Our starting design is an 83-residue minibinder that lays its first two helices against a helical stretch of its target. That target is the retrovirus-related Pol polyprotein from transposon TNT 1-94, from fabids, and our sequence may be just one domain of it.

Here is the target: MARETSAAAMRTKLEKLYMRKSLMNRLYLKQRLYSFKMQEGKSIKDQMDEFNKIIDDLANVYVKIDDEDQAVKLLSSLPKSYEHFVDAMLYGREQKLTLEEVQSALNSKELKKK

And here is the starting binder: SMKKEIKEEMMELVDDLEEDADELSKEEVLEVLEPFIIILDENEKKFLRKMKKLKKEIKKGSDDEVKEFIKKLKKIVKKLLKN

The two are predicted to dock like this:
């Protein structure tokens, strides 16, 4: 009985290589999310688009982040000048915060500047 | 500080390398070190220095030493996970 085949061995090797590269990519994208911080003085809208891109990239590699965790991360990434906005989002409501609520409130705040 | 989930995923990669050590080249180990260095640069300067030292050792070494490189990598990540 043949205990090895070249085609089967190569297929297994390629599958392991693919899985390793996939794991490395997922790890890198998670770190991009955790390290995300907005810069003071830059467009909040543009930086929200950068945040959403990271979330989209994670979804494309089948990593799902709880919506509440996304919302909390976005709040924590805001510049210090937004500390009162962050306080209002965290303390004036129930603890089930959503990403849409945070982004809608940020969009409304940025429109009010006009 | 670095999330425990990320440290655990780093260990998963090291365990994967260890399982395949007989078939790996030093370049394949270096491929795993590159994202580790990026992650550590933002979070853990002590472990970053250890990882960069290992990277230099691997670049100078040979494929015959891959098992030893993986053991050193595993030791660094185990200490990181306990931190």
């Amino acid at each position: 009985m043949a205990r090895e085949t070249s085609a089967a061995a190569m297929r297994t090797k390629l599958e392991k290589l693919y899985m390793r590269k996939s794991l490395m990519n997922r790890l890198y994208l998670k770190q991009r999310l955790y390290s995300f911080k907005m810069q003071e003085g830059k467009s909040i809208k543009d930086q929200m688009d950068e945040f959403n891109k990271i979330i989209d990239d994670l979804a494309n590699v089948y990593v799902k982040i709880d919506d509440e965790d996304q919302a909390v991360k976005l709040l924590s990434s805001l510049p210090k000048s937004y500390e009162h906005f962050v306080d209002a989002m965290l303390y004036g409501r129930e603890q089930k915060l959503t990403l849409e609520e945070v982004q809608s409130a940020l969009n409304s705040k940025e429109l009010k500047k006009k | 500080s670095m999330k425990k989930e990320i440290k655990e995923e780093m260990m998963e990669l090291v365990d994967d390398l260890e399982e395949d050590a007989d078939e790996l080249s030093k370049e394949e180990v270096l491929e795993v070190l590159e994202p580790f260095i990026i992650i550590l640069d933002e979070n853990e300067k002590k472990f970053l220095r250890k990882m960069k030292k290992l990277k230099k050792e691997i670049k100078k070494g040979s494929d015959d030493e891959v098992k030893e490189f993986i053991k050193k990598l595993k030791k660094i990540v185990k200490k990181l996970l306990k931190n």

From the binder's first helix, Ile6, Met10 and Leu13 cover a hydrophobic strip formed by the target's Leu23, Met24, Leu27 and Tyr34. The second helix adds Val32, Pro35, Phe36, Ile38 and Ile39, extending the contact to the target's Tyr28 and Gln31. Around the edges, acidic binder residues form salt bridges with the target's Lys16, Arg20, Lys21 and Lys30.

All the structures here are computed, and every outcome is a prediction drawn from them rather than a measurement. Each round makes a substitution in the parent sequence, meaning the best design so far, and is judged against it.

## Round 1: Leu24→Gly

Leu24→Gly is predicted to be unfavorable for binding. The binder's Leu24 sits in a loop and only grazes the target's Arg20, yet with glycine there the model cannot place the binder reliably. So faint a contact hardly explains this. Perhaps glycine loosens the loop that positions the helices. We keep leucine.

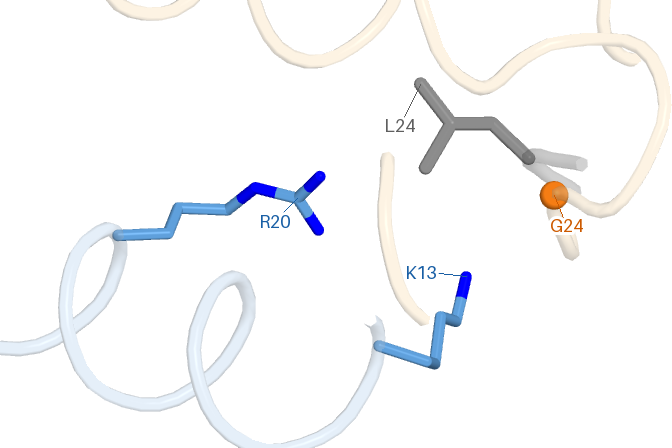
Leu24→Gly near the target's Lys13 and Arg20, with the old side chain in gray, the new one in orange and target residues in blue. Throughout, dashed lines are the polar contacts of just the one model drawn; the discussion ignores those that don't recur across predictions.

## Round 2: Ile6→Asp

With Ile6→Asp, predicted affinity drops sharply. The binder's Ile6 rests against the target's Leu27 and Tyr34, and the aspartate variant has no dependable binding position. A carboxylate gives up its surrounding water reluctantly, so it probably makes a poor cover for this hydrophobic surface. Isoleucine stays.

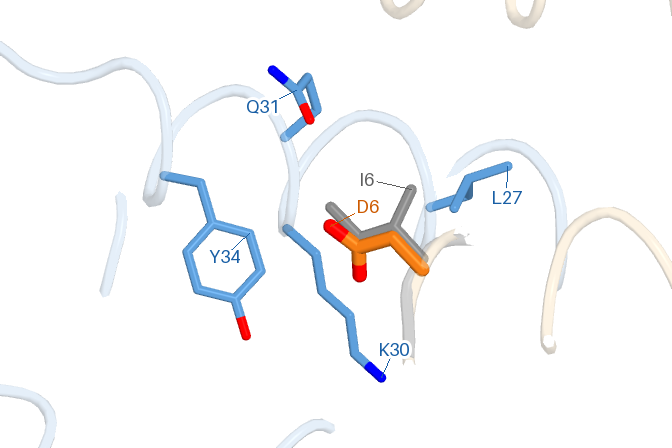
Ile6→Asp laid onto the parent's pose, with the target's Leu27, Lys30, Gln31 and Tyr34.

## Round 3: Asp16→His

The outcome of Asp16→His is a predicted gain in binding. The binder's Asp16 forms a salt bridge with the target's Arg20, whereas histidine leans against the target's Leu23. The target's Arg20 also loses its contact with the binder's Leu17 and its bridge to Asp20, but pairs with Glu28 instead, and the binder's Glu5 reaches the target's Tyr34. The ring may extend the hydrophobic contact, though with so much rearranging, the cause is uncertain. His16 joins the parent sequence.

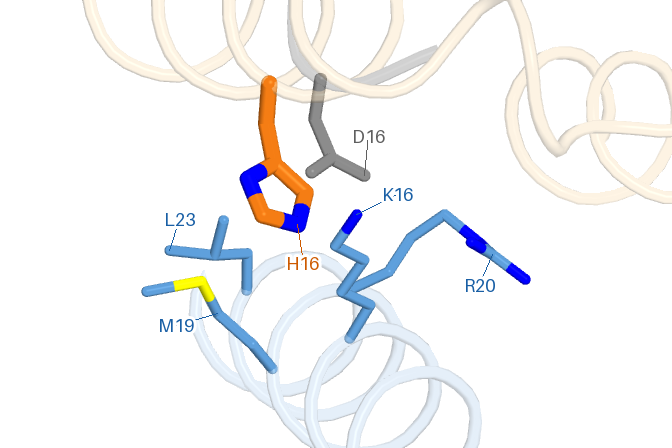
Asp16→His with the target's Lys16, Met19, Arg20 and Leu23.

## Round 4: Pro35→Leu

Pro35→Leu outperforms the parent sequence in the prediction. Proline, in the binder's second helix, touches only the target's Met24, while leucine spans Met24, Leu27 and Tyr28. The binder's Val32 also gains contact with the target's Met24, although Glu42 loses a hydrogen bond to the target's Gln31. Leucine plausibly fits this nonpolar patch more fully, and it suits a helix better than proline does. We carry it forward.

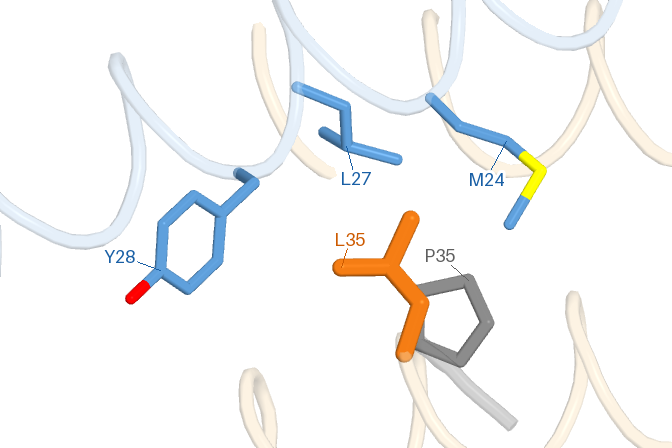
Pro35→Leu with the target's Met24, Leu27 and Tyr28.

## Round 5: Glu5→Ser

The Glu5→Ser variant is expected to bind about as well as the parent sequence. The binder's Glu5 lies against the target's Lys30 and forms a salt bridge with it, and serine offers that lysine a hydrogen bond instead. Elsewhere, the binder's Glu31 meets the target's Met24. A neutral polar partner seems sufficient here, but with nothing gained, we retain glutamate.

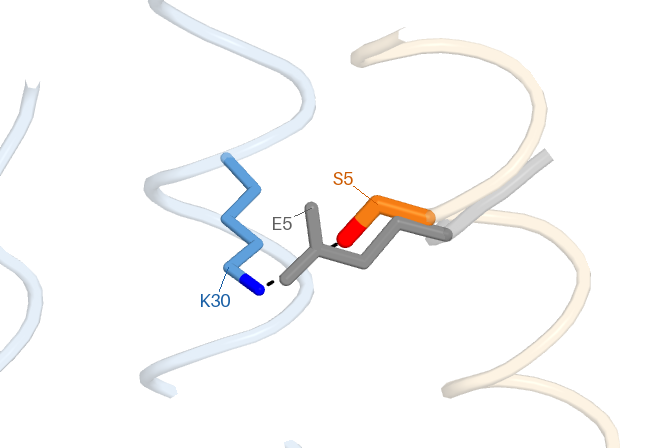
Glu5→Ser beside the target's Lys30.

## Round 6: Leu13→Arg

Leu13→Arg is computed to be strongly unfavorable for binding. The binder's Leu13 nestles against the target's Leu23 and Met24, and with arginine no trustworthy complex emerges. The likely trouble is a long, positive side chain on a hydrophobic patch already flanked by the target's Arg20 and Lys21. Leucine remains.

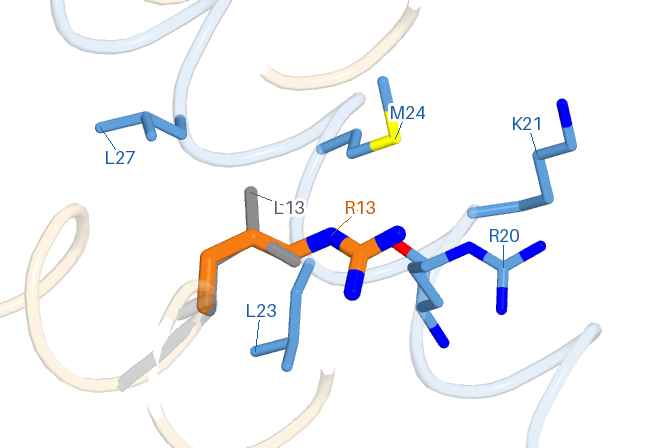
Leu13→Arg laid onto the parent's pose, with the target's Arg20, Lys21, Leu23, Met24 and Leu27.

## Round 7: Asp20→Asn

With Asp20→Asn, predicted affinity stays level. The binder's Asp20 touches the target's Lys16 and forms a salt bridge with it. Asparagine, nearly the same shape but uncharged, keeps the contact and makes a hydrogen bond. At this edge of the interface, the charge itself appears dispensable. The parent sequence is unchanged.

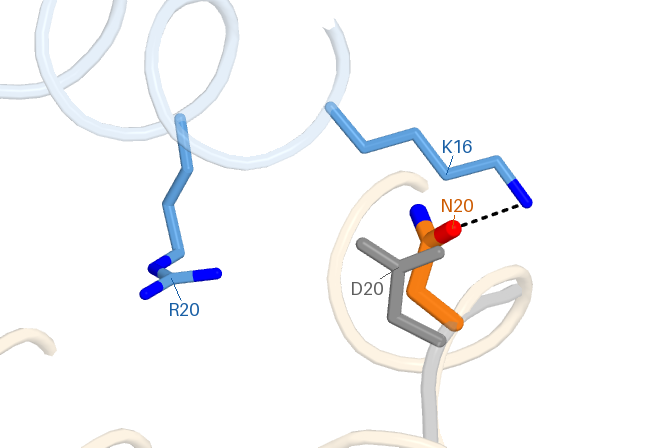
Asp20→Asn with the target's Lys16 and Arg20.

## Round 8: His16→Asp

The outcome of His16→Asp is no real change in predicted binding. Histidine's contacts with the target's Met19 and Leu23 give way to the original salt bridge with Arg20. The binder's Phe36 leaves the target's Leu27, and its Glu31 reaches the target's Met24.

Notice that this undoes round 3 without a matching loss. The parent sequence now contains Leu35, so histidine's advantage may depend on its surroundings, or may be less secure than it first looked. We keep His16.

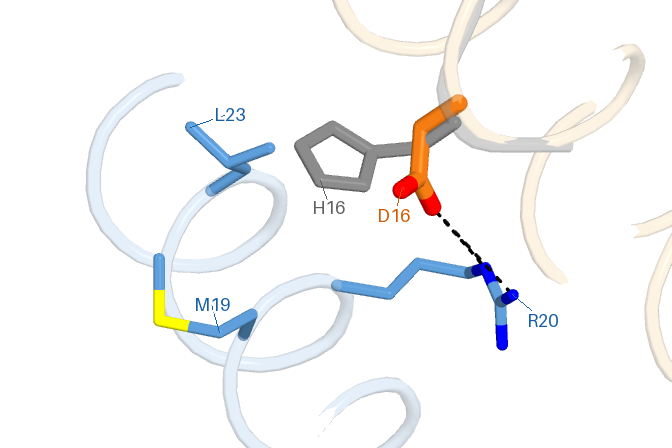
His16→Asp with the target's Met19, Arg20 and Leu23.

## Round 9: Leu35→Tyr

Leu35→Tyr falls far behind the parent sequence in the prediction. Like leucine, tyrosine touches the target's Met24 and Tyr28, but it misses Leu27. New contacts from the binder's Ile38 and Ile39 to the target's Tyr28, and from Glu31 to the target's Met24, do not compensate. Proline also misses the target's Leu27, which suggests that reaching it matters and that a bulky, flat ring is the wrong shape for the job. Leucine stays.

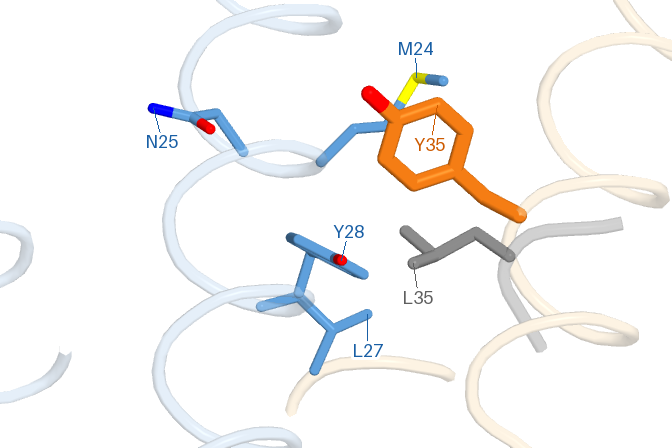
Leu35→Tyr with the target's Met24, Asn25, Leu27 and Tyr28.

## Round 10: Met2→Leu

The Met2→Leu variant probably binds better, according to the model. Methionine, at the start of the binder's first helix, makes no lasting contact with the target. Leucine settles against the target's Lys30, Leu33 and Tyr34. Both side chains are hydrophobic, but the shorter, less flexible leucine may be easier to hold in place, lengthening the nonpolar interface. Leu2 enters the parent sequence.

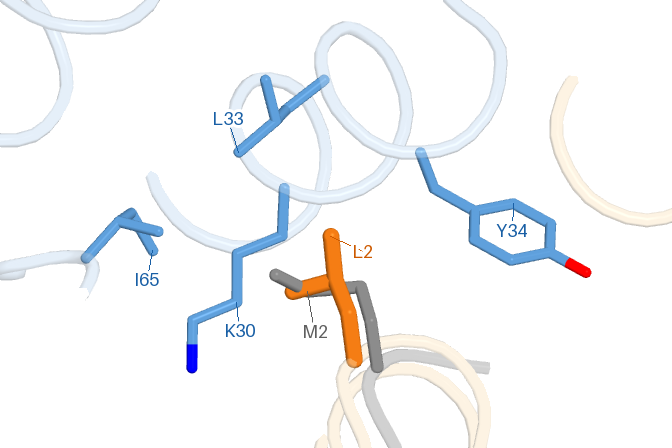
Met2→Leu with the target's Lys30, Leu33, Tyr34 and Ile65.

## Round 11: Ile38→Met

Ile38→Met is predicted to be neutral for binding. In the current parent sequence, Ile38 has no consistent partner on the target, while the longer methionine reaches the target's Tyr28. An added contact need not bring a gain, perhaps because this one is peripheral and requires restraining a flexible chain. We stay with isoleucine.

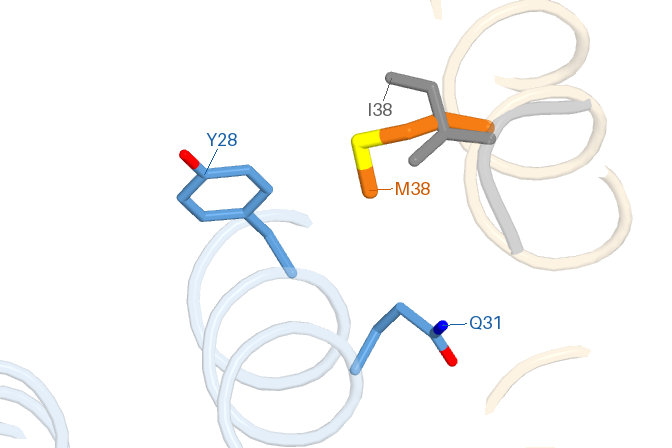
Ile38→Met near the target's Tyr28 and Gln31.

## Round 12: Glu9→Lys

With Glu9→Lys, predicted affinity falls steeply. The binder's Glu9 forms salt bridges with the target's Arg26 and Lys30, and also lies along the Lys30 side chain. With lysine, the model finds no convincing placement for the binder. Reversing the charge presumably turns attraction into repulsion, and we keep glutamate.

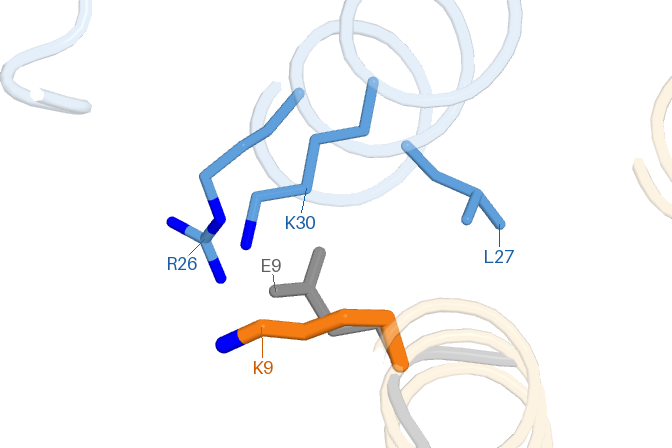
Glu9→Lys laid onto the parent's pose, with the target's Arg26, Leu27 and Lys30.

## Round 13: Ile6→Lys

The outcome of Ile6→Lys is a large predicted loss of binding. Isoleucine sits against the target's Leu27, Lys30 and Tyr34, whereas lysine merely brushes Leu27 and Gln31, and the binder moves. Its Leu2 leaves the target's Lys30, its Glu9 parts from the target's Arg26, and its His16 loses a hydrogen bond to the backbone of the target's Lys16. Both charges have now fared badly at position 6, pointing to a need for a nonpolar side chain. Isoleucine remains.

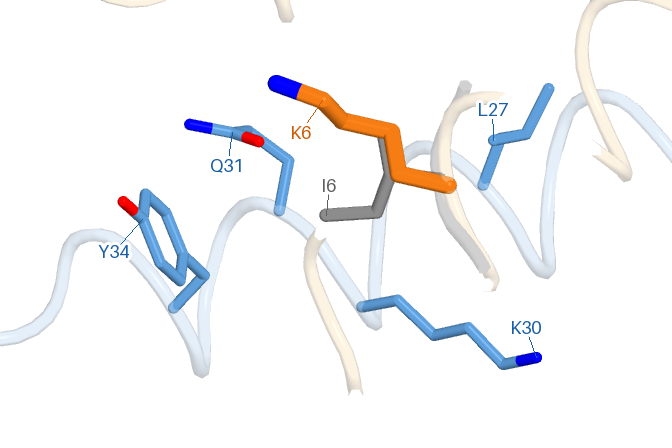
Ile6→Lys with the target's Leu27, Lys30, Gln31 and Tyr34.

## Round 14: Glu9→Asp

Glu9→Asp roughly matches the parent sequence in the prediction. Though shorter, aspartate preserves the salt bridges to the target's Arg26 and Lys30 and also touches Leu27, while the binder's Glu31 meets the target's Met24. Set beside round 12, this suggests that charge matters more than length at position 9. Glutamate is retained.

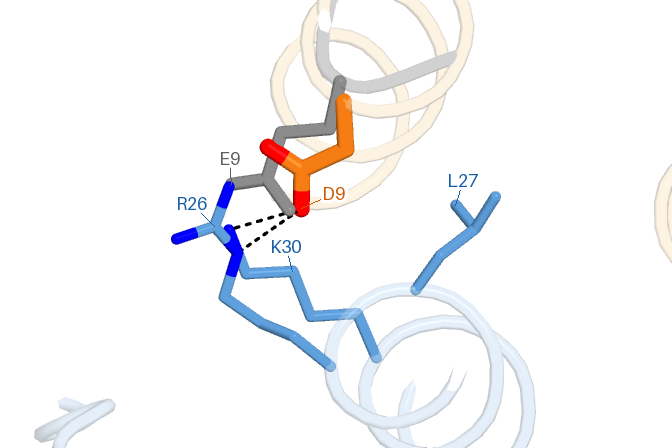
Glu9→Asp with the target's Arg26, Leu27 and Lys30.

## Round 15: Glu19→Gln

The Glu19→Gln variant is expected to bind about equally well. The binder's Glu19 only skims the target's Lys16, and glutamine holds no regular contact. Elsewhere, the binder's Glu23 gains a salt bridge with the target's Lys16, while its Glu9 loses the one with the target's Arg26. Position 19 seems too marginal for its charge to matter much, and we leave it as it was.

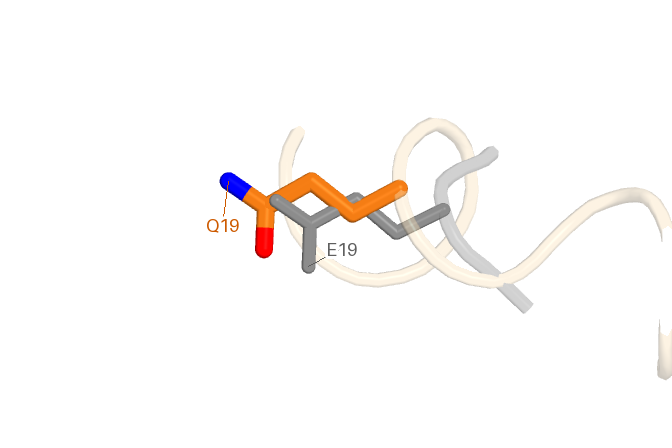
Glu19→Gln, with no target residue close enough to be drawn.

## Round 16: Glu5→Val

Glu5→Val is computed to be unfavorable for binding. The salt bridge to the target's Lys30 dwindles to a glancing touch. The binder's Glu9, Glu12 and Phe36 also lose their contacts with the target's Arg26, Leu23 and Leu27, respectively. Serine is tolerated here, so lost charge alone is an unlikely explanation. Valine cannot hydrogen-bond to the lysine through its side chain, and its branching may also disturb the helix. Glutamate stays.

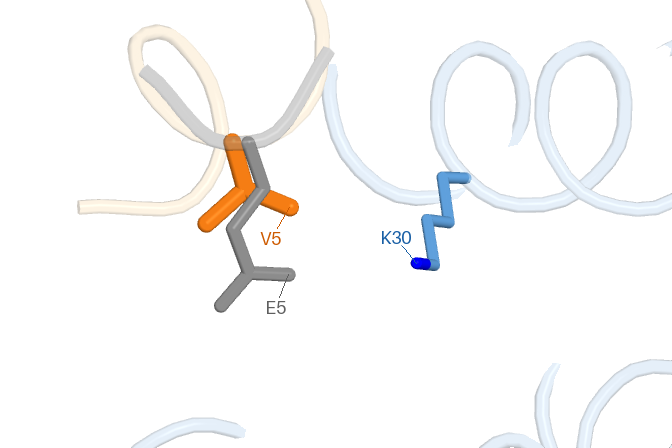
Glu5→Val beside the target's Lys30.

## Round 17: Glu19→Asp

With Glu19→Asp, predicted affinity is essentially flat. Aspartate, like glutamate, makes only slight contact with the target's Lys16. Neither shortening nor neutralizing this side chain makes much difference, as we might expect on the fringe of an interface. The parent sequence stands.

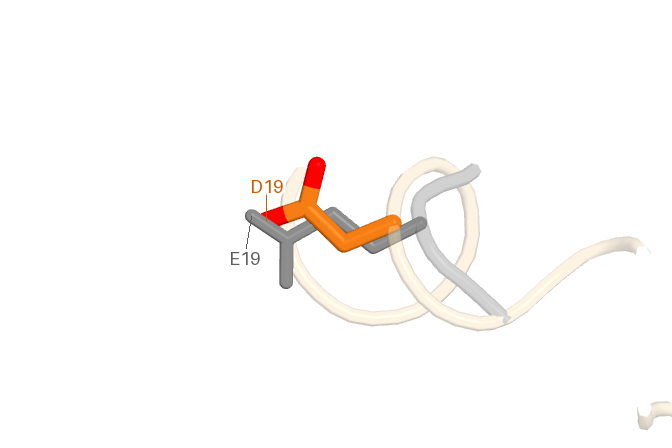
Glu19→Asp, with no target residue near enough to appear.

## Round 18: Val32→Leu

The outcome of Val32→Leu is a predicted loss of binding. Both residues touch the target's Met24, so the visible differences lie elsewhere. On the binder's second helix, Glu31 and Ile38 gain contacts with the target's Met24 and Tyr28, and Ile39 gains a backbone hydrogen bond with the target's Gln31. On the first, Glu9, Glu12 and His16 lose interactions with the target's Arg26, Leu23 and Lys16 backbone. The larger side chain may favor one helix at the other's expense. We keep valine.

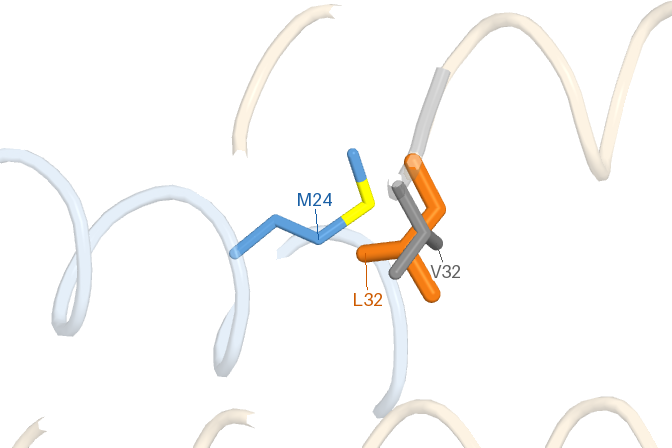
Val32→Leu beside the target's Met24.

## The resulting design

The best design overall carries Met2→Leu/Asp16→His/Pro35→Leu. It is predicted to bind far better than the starting design, and its interface is modelled with confidence.

Here is its sequence: SLKKEIKEEMMELVDHLEEDADELSKEEVLEVLELFIIILDENEKKFLRKMKKLKKEIKKGSDDEVKEFIKKLKKIVKKLLKN

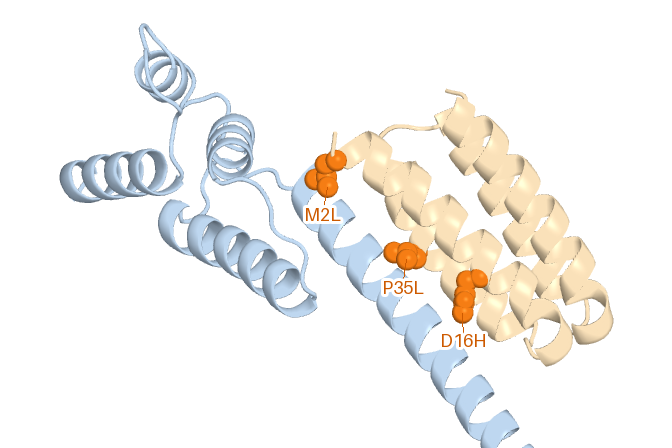
The final complex, with the target in pale blue, the binder in pale orange and the side chains changed by Met2→Leu/Asp16→His/Pro35→Leu as orange spheres.

So what does this target want? The predictions favor a well-fitted hydrophobic face along its helix. The binder's Ile6 covers the target's Leu27 and Tyr34, Leu13 covers Leu23 and Met24, and Leu35 spans Met24, Leu27 and Tyr28. The binder's Leu2 extends that face to the target's Leu33. Its Met10, Phe36 and Ile39 also contact the target's Leu27, but go untested.

Around that face, the predictions favor acidic or polar partners for the target's basic residues. Binder position 9 does well with either acid facing the target's Arg26 and Lys30, and position 5 with glutamate or serine. Histidine at 16 helps in one setting and only ties with aspartate in another, while binder positions 19, 20 and 38 accept the conservative substitutions tried.

The predictions argue against charged side chains at binder position 6, positive ones at 9 and 13, valine at 5 and glycine in the loop at 24. They also argue against proline at 35 and against excess bulk, whether tyrosine at 35 or leucine at 32. Across the hydrophobic face, they favor compact aliphatic side chains that let both helices rest on the target together.